Substitutions in a minibinder against a Nocardia SnoaL-like domain-containing protein

The binder covered a surface of the Nocardia SnoaL-like domain-containing protein that ran from a proline-containing loop, through a short strand, onto a helical region carrying glutamates and arginines.

Target sequence: MSTAVETPRELVERLFHGLPARDAEAFVALLAPDAVFEIPFVIPGFPNRFEGREEIRAHLDRWWSPQRMSGVVVHGIHPTIHETTEPGLFLVENDVDLTRPGMGRARVRTSVNVVQVRDGQVVLFRDYMDTNRIAAMVQQMREM

Starting binder, 64 residues: DKLIEQGYSLMESYGDNYDLTDLYEAIRGLFKAKRENKDPNAPSVVAARARLEELVAKYQKMNQ

Predicted starting complex, target first:
């Protein structure tokens, strides 16, 4: 028994619902070989553009490392996926229900993403992350 | 890849206090070379790795 063909929207849903696993290999398996990952709001000292699965995986392995993610517990992920008039192009408002060190549990808008799907694979993942939140986390890690 | 990790760590430690664009370009250059040729001994991969080694050494010395 074969499964039905996954739609571009279903692929984007699967991509976001997989993020809590912090599994870089699983993430890049959804990408085209020459996919691009971008972080348009530059964080000083951090790379902001990654081309191809290997480069993207290296970024995510580093970003999701136990040292960087220590104490962050994800309880749920709530992407709101908006279809556009361009085939395969989506905008995603991503909320995460999480607990951070020293903070109570909260539902937080962590990013807005632009995602392009082509031929059943993600070719662009543009990550407009909340850089104020990320900058505070990075500074805290440097003080350790 | 330890060399790439060293490069990223240097970028993070300098933050916005110094322009490390050449180091970042060297990291990306190594990934590009490896993507275009899977043989680690290919001339383009060897050259890209050597360039990154040079810049890592430069910025490690400056960070003393």
């Amino acid at each position: 028994m074969s499964t039905a063909v996954e739609t571009p929207r279903e692929l984007v849903e699967r991509l976001f619902h997989g993020l809590p696993a912090r599994d870089a290999e699983a993430f890049v398996a959804l990408l085209a070989p020459d996919a691009v990952f971008e972080i348009p709001f530059v964080i000083p000292g951090f790379p902001n553009r990654f081309e191809g699965r290997e480069e993207i995986r290296a970024h995510l392995d580093r970003w999701w490392s136990p040292q960087r993610m220590s104490g962050v517990v994800v309880h749920g992920i709530h992407p709101t996926i908006h279809e556009t008039t361009e085939p395969g192009l989506f905008l995603v408002e991503n909320d995460v229900d999480l607990t951070r060190p020293g903070m109570g549990r909260a539902r937080v808008r962590t990013s807005v993403n632009v995602v392009q799907v082509r031929d059943g694979q993600v070719v662009l993942f543009r990550d407009y992350m909340d850089t104020n939140r990320i900058a505070a986390m990075v500074q805290q890690m440097r003080e350790m | 890849d330890k060399l790439i990790e060293q490069g990223y760590s240097l970028m993070e430690s300098y933050g916005d206090n110094y322009d490390l664009t050449d180091l970042y370009e060297a990291i990306r250059g190594l990934f590009k070379a490896k993507r275009e040729n899977k043989d680690p001994n290919a001339p383009s991969v060897v050259a890209a790795r050597a360039r990154l080694e040079e810049l890592v050494a430069k910025y490690q010395k400056m960070n003393q």

Every structure and binding outcome described here came from prediction, and none was measured.

In the starting model, Y8, M11 and E12 on the binder's first helix met the target loop from G45 to P47, while binder E5, S9 and E12 approached target R62. D16, in the binder loop that followed, rested on target P44. On the binder's second helix, Y24 met the target where the loop entered the strand, and R28, F31, K34 and R35 faced the acidic patch of target E51, E54 and E55. Each candidate carried one substitution in the parent, meaning the best design up to that point.

Candidate 1. As a result of D16G, predicted affinity toward the target was neither gained nor lost. The aspartate in the binder loop had rested against target P44, whereas glycine only grazed target G45 and R142. Removing the side chain had no clear cost, which suggested that its contact with the proline contributed little. The starting design remained the parent.

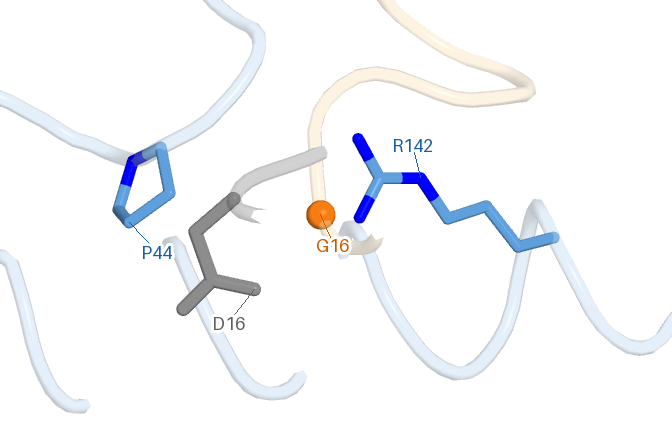
D16G near target P44 and R142, with the old side chain in gray, the new residue in orange and target residues in blue. In every panel, a dashed line is a polar contact in that particular model; the text follows the consensus of the predictions, so the two can differ.

Candidate 2. The binder bearing F31W was predicted to stick to the target better than the parent. On the second helix, tryptophan lay against target E54, E55 and A58, as phenylalanine had. Its larger ring probably covered more of the alanine and the nonpolar stems of the glutamates. The gain came even though binder K34 lost its salt bridge to target E54. F31W was carried forward.

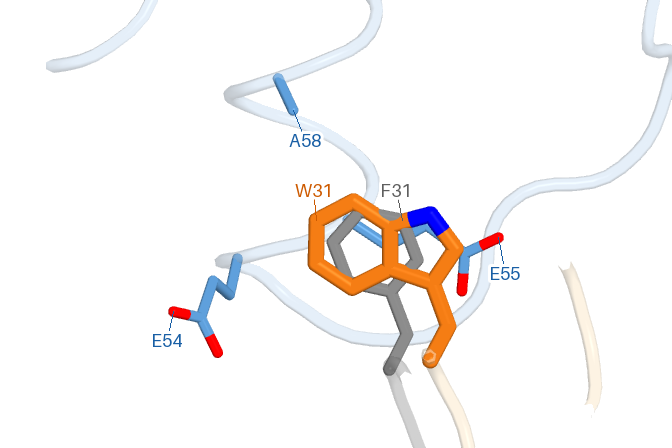
F31W beside target E54, E55 and A58.

Candidate 3. With E12K introduced, the computed affinity of the binder fell steeply. From the first helix, E12 had formed salt bridges with target R62 and R68, and its backbone had hydrogen-bonded to the backbone of target G45. The lysine variant could not be placed reliably on the target. A likely reason was that reversing the charge turned attraction to the arginines into repulsion. The parent kept E12.

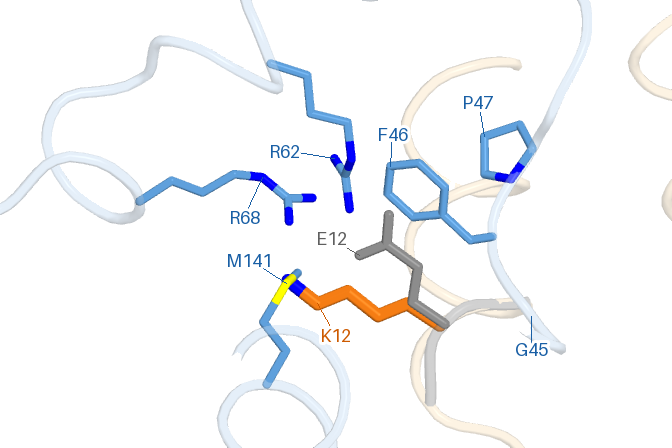
E12K laid onto the parent's pose, with target G45, F46, P47, R62, R68 and M141.

Candidate 4. As a result of E12H, much of the predicted affinity was lost. No dependable binding arrangement emerged to replace the one in which the glutamate bridged target R62 and R68. Histidine is mostly neutral, so avoiding a positive charge did not appear to be enough. Read together with E12K, this suggested that the site needed the carboxylate itself. The substitution was dropped.

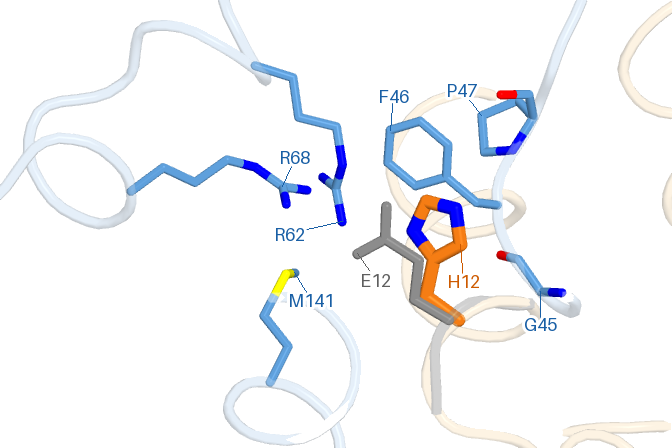
E12H superimposed on the parent's pose, among target G45, F46, P47, R62, R68 and M141.

Candidate 5. The binder bearing Y8R was expected to stick far worse than the parent. Y8, on the first helix, had lain against target P47 and R62, and with arginine there the position of the binder became uncertain. An aromatic ring suits both a proline ring and the flat end of an arginine. The substitution presumably gave up that fit while putting a positive charge beside target R62. Y8 stayed.

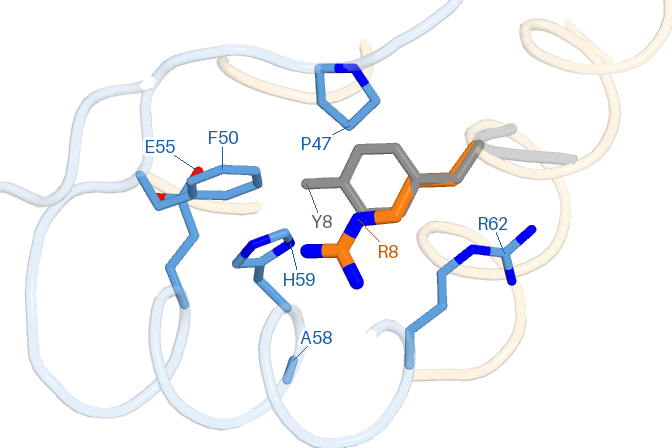
Y8R laid onto the parent's pose, with target P47, F50, E55, A58, H59 and R62.

Candidate 6. With Y8W introduced, modelled affinity fell sharply. The variant gave no trustworthy complex, so its contacts could not be compared with those of tyrosine at target P47 and R62. Aromatic character alone was evidently insufficient. The bulkier indole may have fitted poorly between those residues, and both replacements at this position were consistent with a need for tyrosine's size and shape. The parent was unchanged.

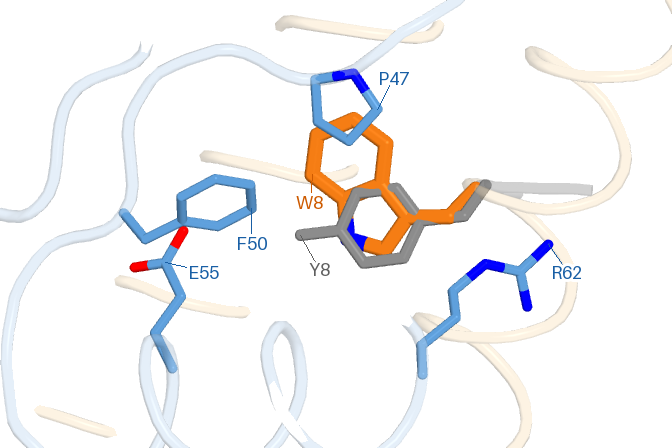
Y8W superimposed on the parent's pose, near target P47, F50, E55 and R62.

Candidate 7. As a result of M11H, a large part of the computed affinity was lost. The methionine on the first helix had nestled against target G45 and P47, but the histidine variant found no well-defined placement. A flexible, nonpolar chain can mould itself to a glycine and proline surface, which a rigid, more polar ring probably could not do here. M11 was retained.

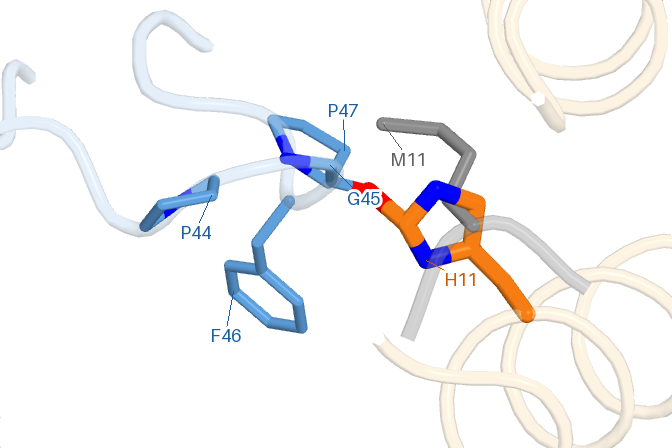
M11H beside target P44, G45, F46 and P47.

Candidate 8. The binder bearing D16N was predicted to stick about as well as the parent. Asparagine leaned on target P44 just as aspartate had. The two side chains are similar in shape, so the negative charge at this loop position appeared to matter little. The parent kept D16.

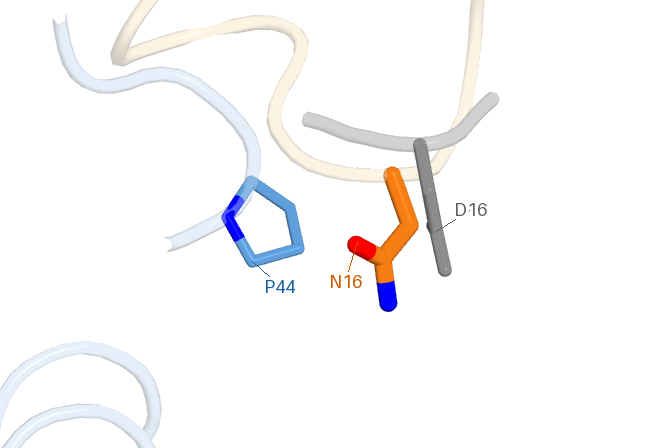
D16N next to target P44.

Candidate 9. With K34R introduced, the predicted affinity of the binder rose. In the parent, this lysine on the second helix made no lasting contact with the target. Arginine formed a salt bridge with target E54, restoring a pairing that had disappeared with F31W. Its longer reach and broad guanidinium group may have made the glutamate easier to engage alongside the tryptophan. K34R joined F31W in the parent.

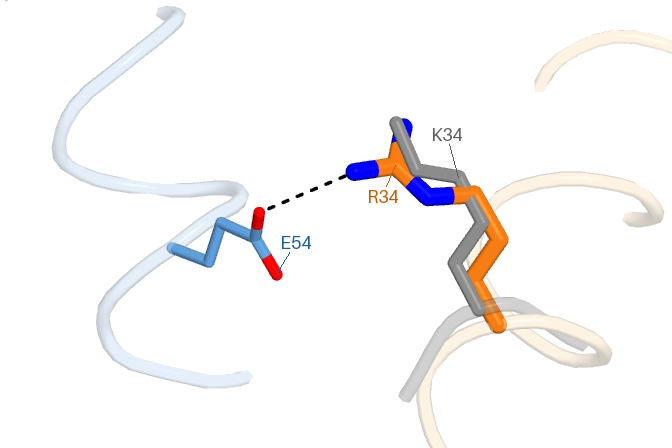
K34R next to target E54.

Candidate 10. As a result of W31F, modelled affinity was lost. Returning to phenylalanine preserved contact with target E54, E55 and A58, so the identity of the partners did not explain the difference. Tryptophan had now been favored with either lysine or arginine at binder position 34, supporting the inference that its broader surface helped. W31 stayed.

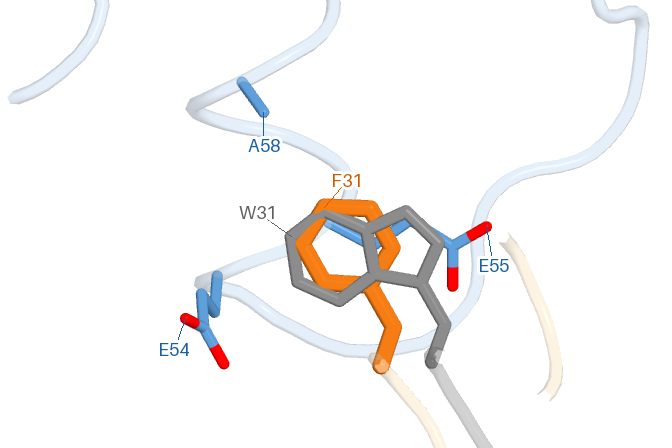
W31F beside target E54, E55 and A58.

Candidate 11. The binder bearing W31N was predicted to stick far worse than the parent. Tryptophan had spread across target E54, E55 and A58, whereas the asparagine variant had no reliable bound structure. A small polar side chain probably left that face of the target helix uncovered. The order at this position, tryptophan over phenylalanine over asparagine, followed the amount of nonpolar surface each offered. W31N was discarded.

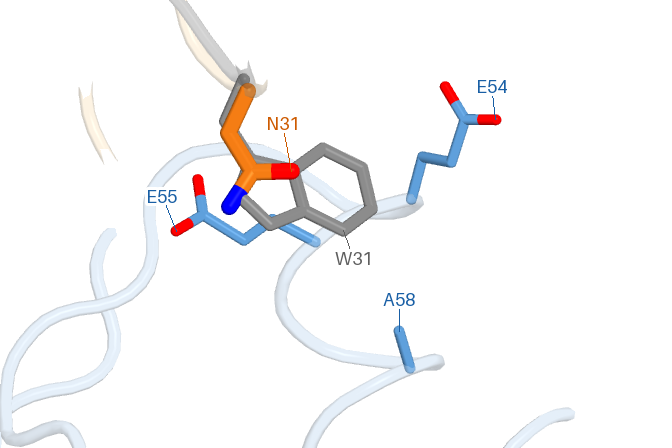
W31N laid onto the parent's pose, with target E54, E55 and A58.

Candidate 12. With D16A introduced, computed affinity fell. Aspartate had sat against target P44, while alanine only brushed target P44 and R142. The reduced contact did not readily explain the decline, because glycine had also given up that packing without penalty, albeit in an earlier parent. D16 was kept.

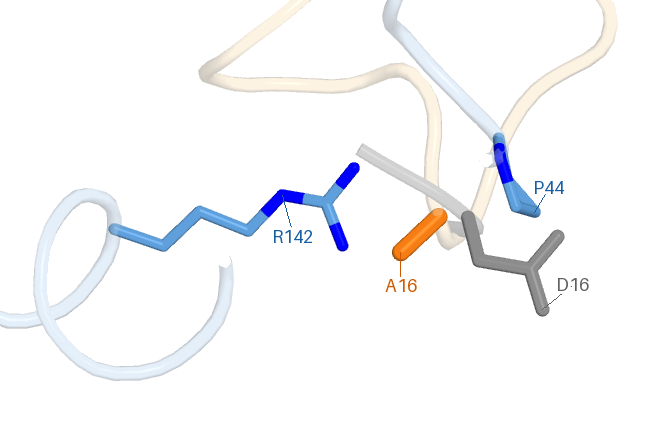
D16A near target P44 and R142.

Candidate 13. As a result of S9D, predicted affinity was gained. This serine on the first helix had hydrogen-bonded to target R62 in the starting design, but had no persistent target contact in the parent. Aspartate formed a salt bridge with that arginine. Sitting about a helical turn from both binder E5 and E12, it plausibly strengthened an acidic stripe facing the positive charge. S9D was carried forward, making the parent F31W+K34R+S9D.

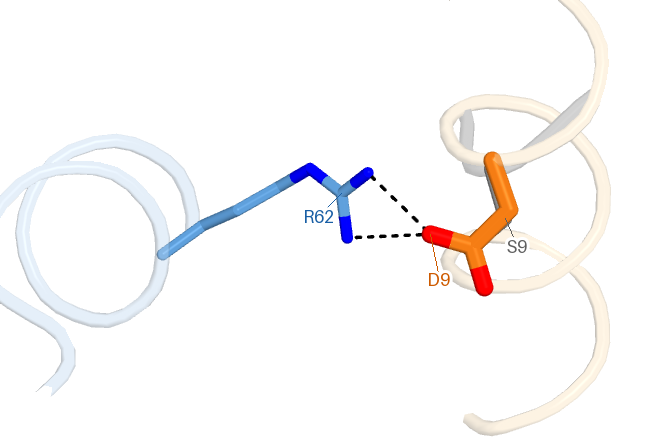
S9D next to target R62.

Candidate 14. The binder bearing Y24M was expected to stick worse than the parent. Y24, on the second helix, had pressed against target P47 and hydrogen-bonded to the backbone of target N48 and R49. Methionine kept the proline contact but lost the hydrogen bonds. This suggested that nonpolar bulk did only part of the job and that the tyrosine hydroxyl mattered too. The parent retained Y24.

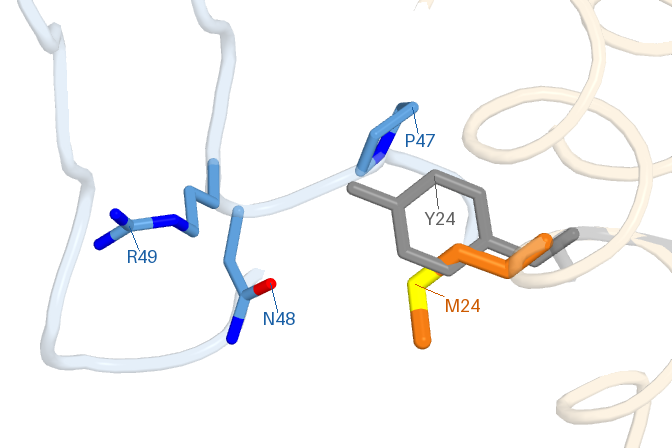
Y24M beside target P47, N48 and R49.

Candidate 15. With D16A introduced again, now in the parent containing S9D, modelled affinity held steady. As before, alanine exchanged the packing against target P44 for glancing contact with target P44 and R142. The contacts did not explain why the same substitution had been penalized earlier. It offered no predicted gain in either background and was not adopted.

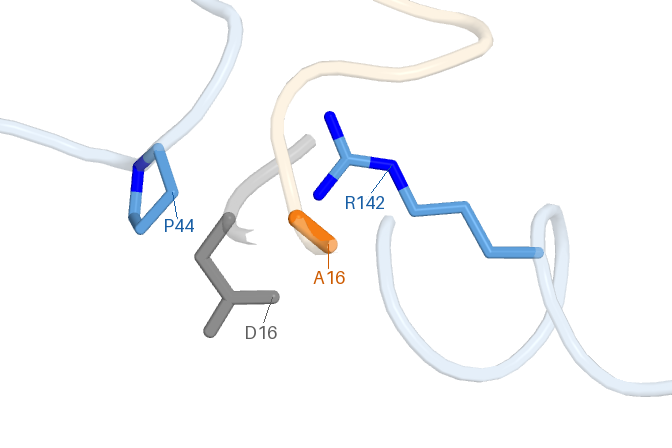
D16A with target P44 and R142.

Candidate 16. As a result of S13K, computed affinity was neither gained nor lost. The serine on the first helix had no stable partner on the target, and lysine only skimmed target R142. Elsewhere, binder E5 came to lie against target R62, with no evident net benefit. Position 13 seemed too peripheral for the added length and charge to matter, and the parent stood.

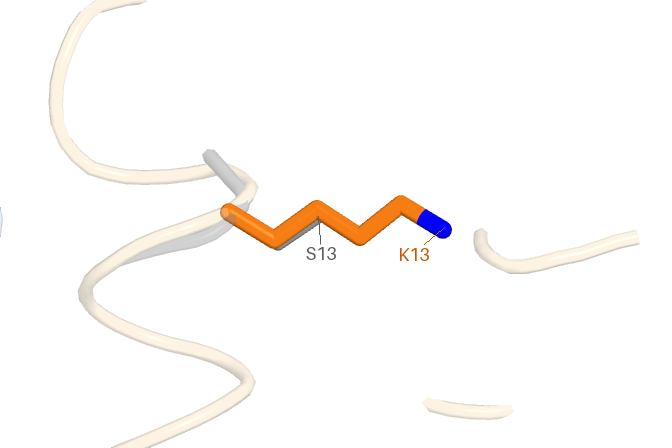
S13K, with no target residue close enough to be drawn.

The best design overall was candidate 13, which carried S9D+F31W+K34R and was predicted to bind far better than the starting design, with a confidently modelled interface.

Final binder sequence: DKLIEQGYDLMESYGDNYDLTDLYEAIRGLWKARRENKDPNAPSVVAARARLEELVAKYQKMNQ

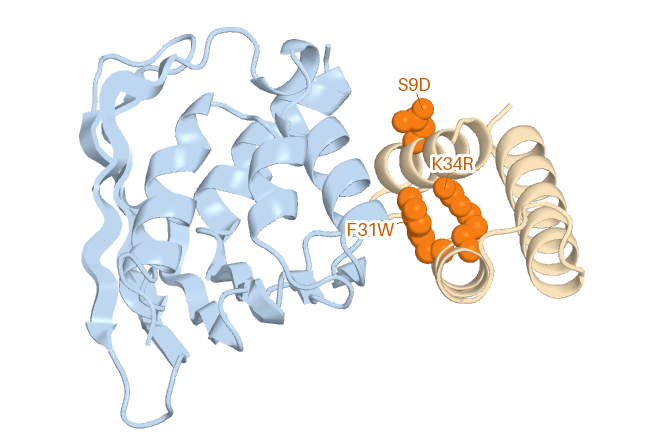
The whole final complex, with the target in pale blue, the binder in pale orange and the side chains of S9D+F31W+K34R as orange spheres.

On the binder's first helix, the predictions favored acidic side chains facing the target's arginines. Binder E5, D9 and E12 formed salt bridges with target R62. E12 also paired with target R68, lay against F46 and made backbone-mediated hydrogen bonds with G45 and R142. Around target P47, the preferred binder residues were tyrosine at 8, a flexible nonpolar methionine at 11, and tyrosine at 24, which could also hydrogen-bond to the target backbone.

Further along the second helix, the favored charge was positive. Binder R34 paired with target E54, R28 with target E51 despite lying near target R49, and R35 with target E51 and E55, although positions 28 and 35 were never varied. Among these arginines, binder position 31 did best with the broad aromatic ring of tryptophan.

The predictions weighed most heavily against replacing the acid at binder position 12, putting arginine or tryptophan at 8, placing histidine at 11, or using a small polar residue at 31. Methionine at 24 and phenylalanine at 31 carried smaller but clear penalties. Binder positions 13 and 16 appeared to lie at the rim of the interface, where none of the substitutions tried improved predicted binding.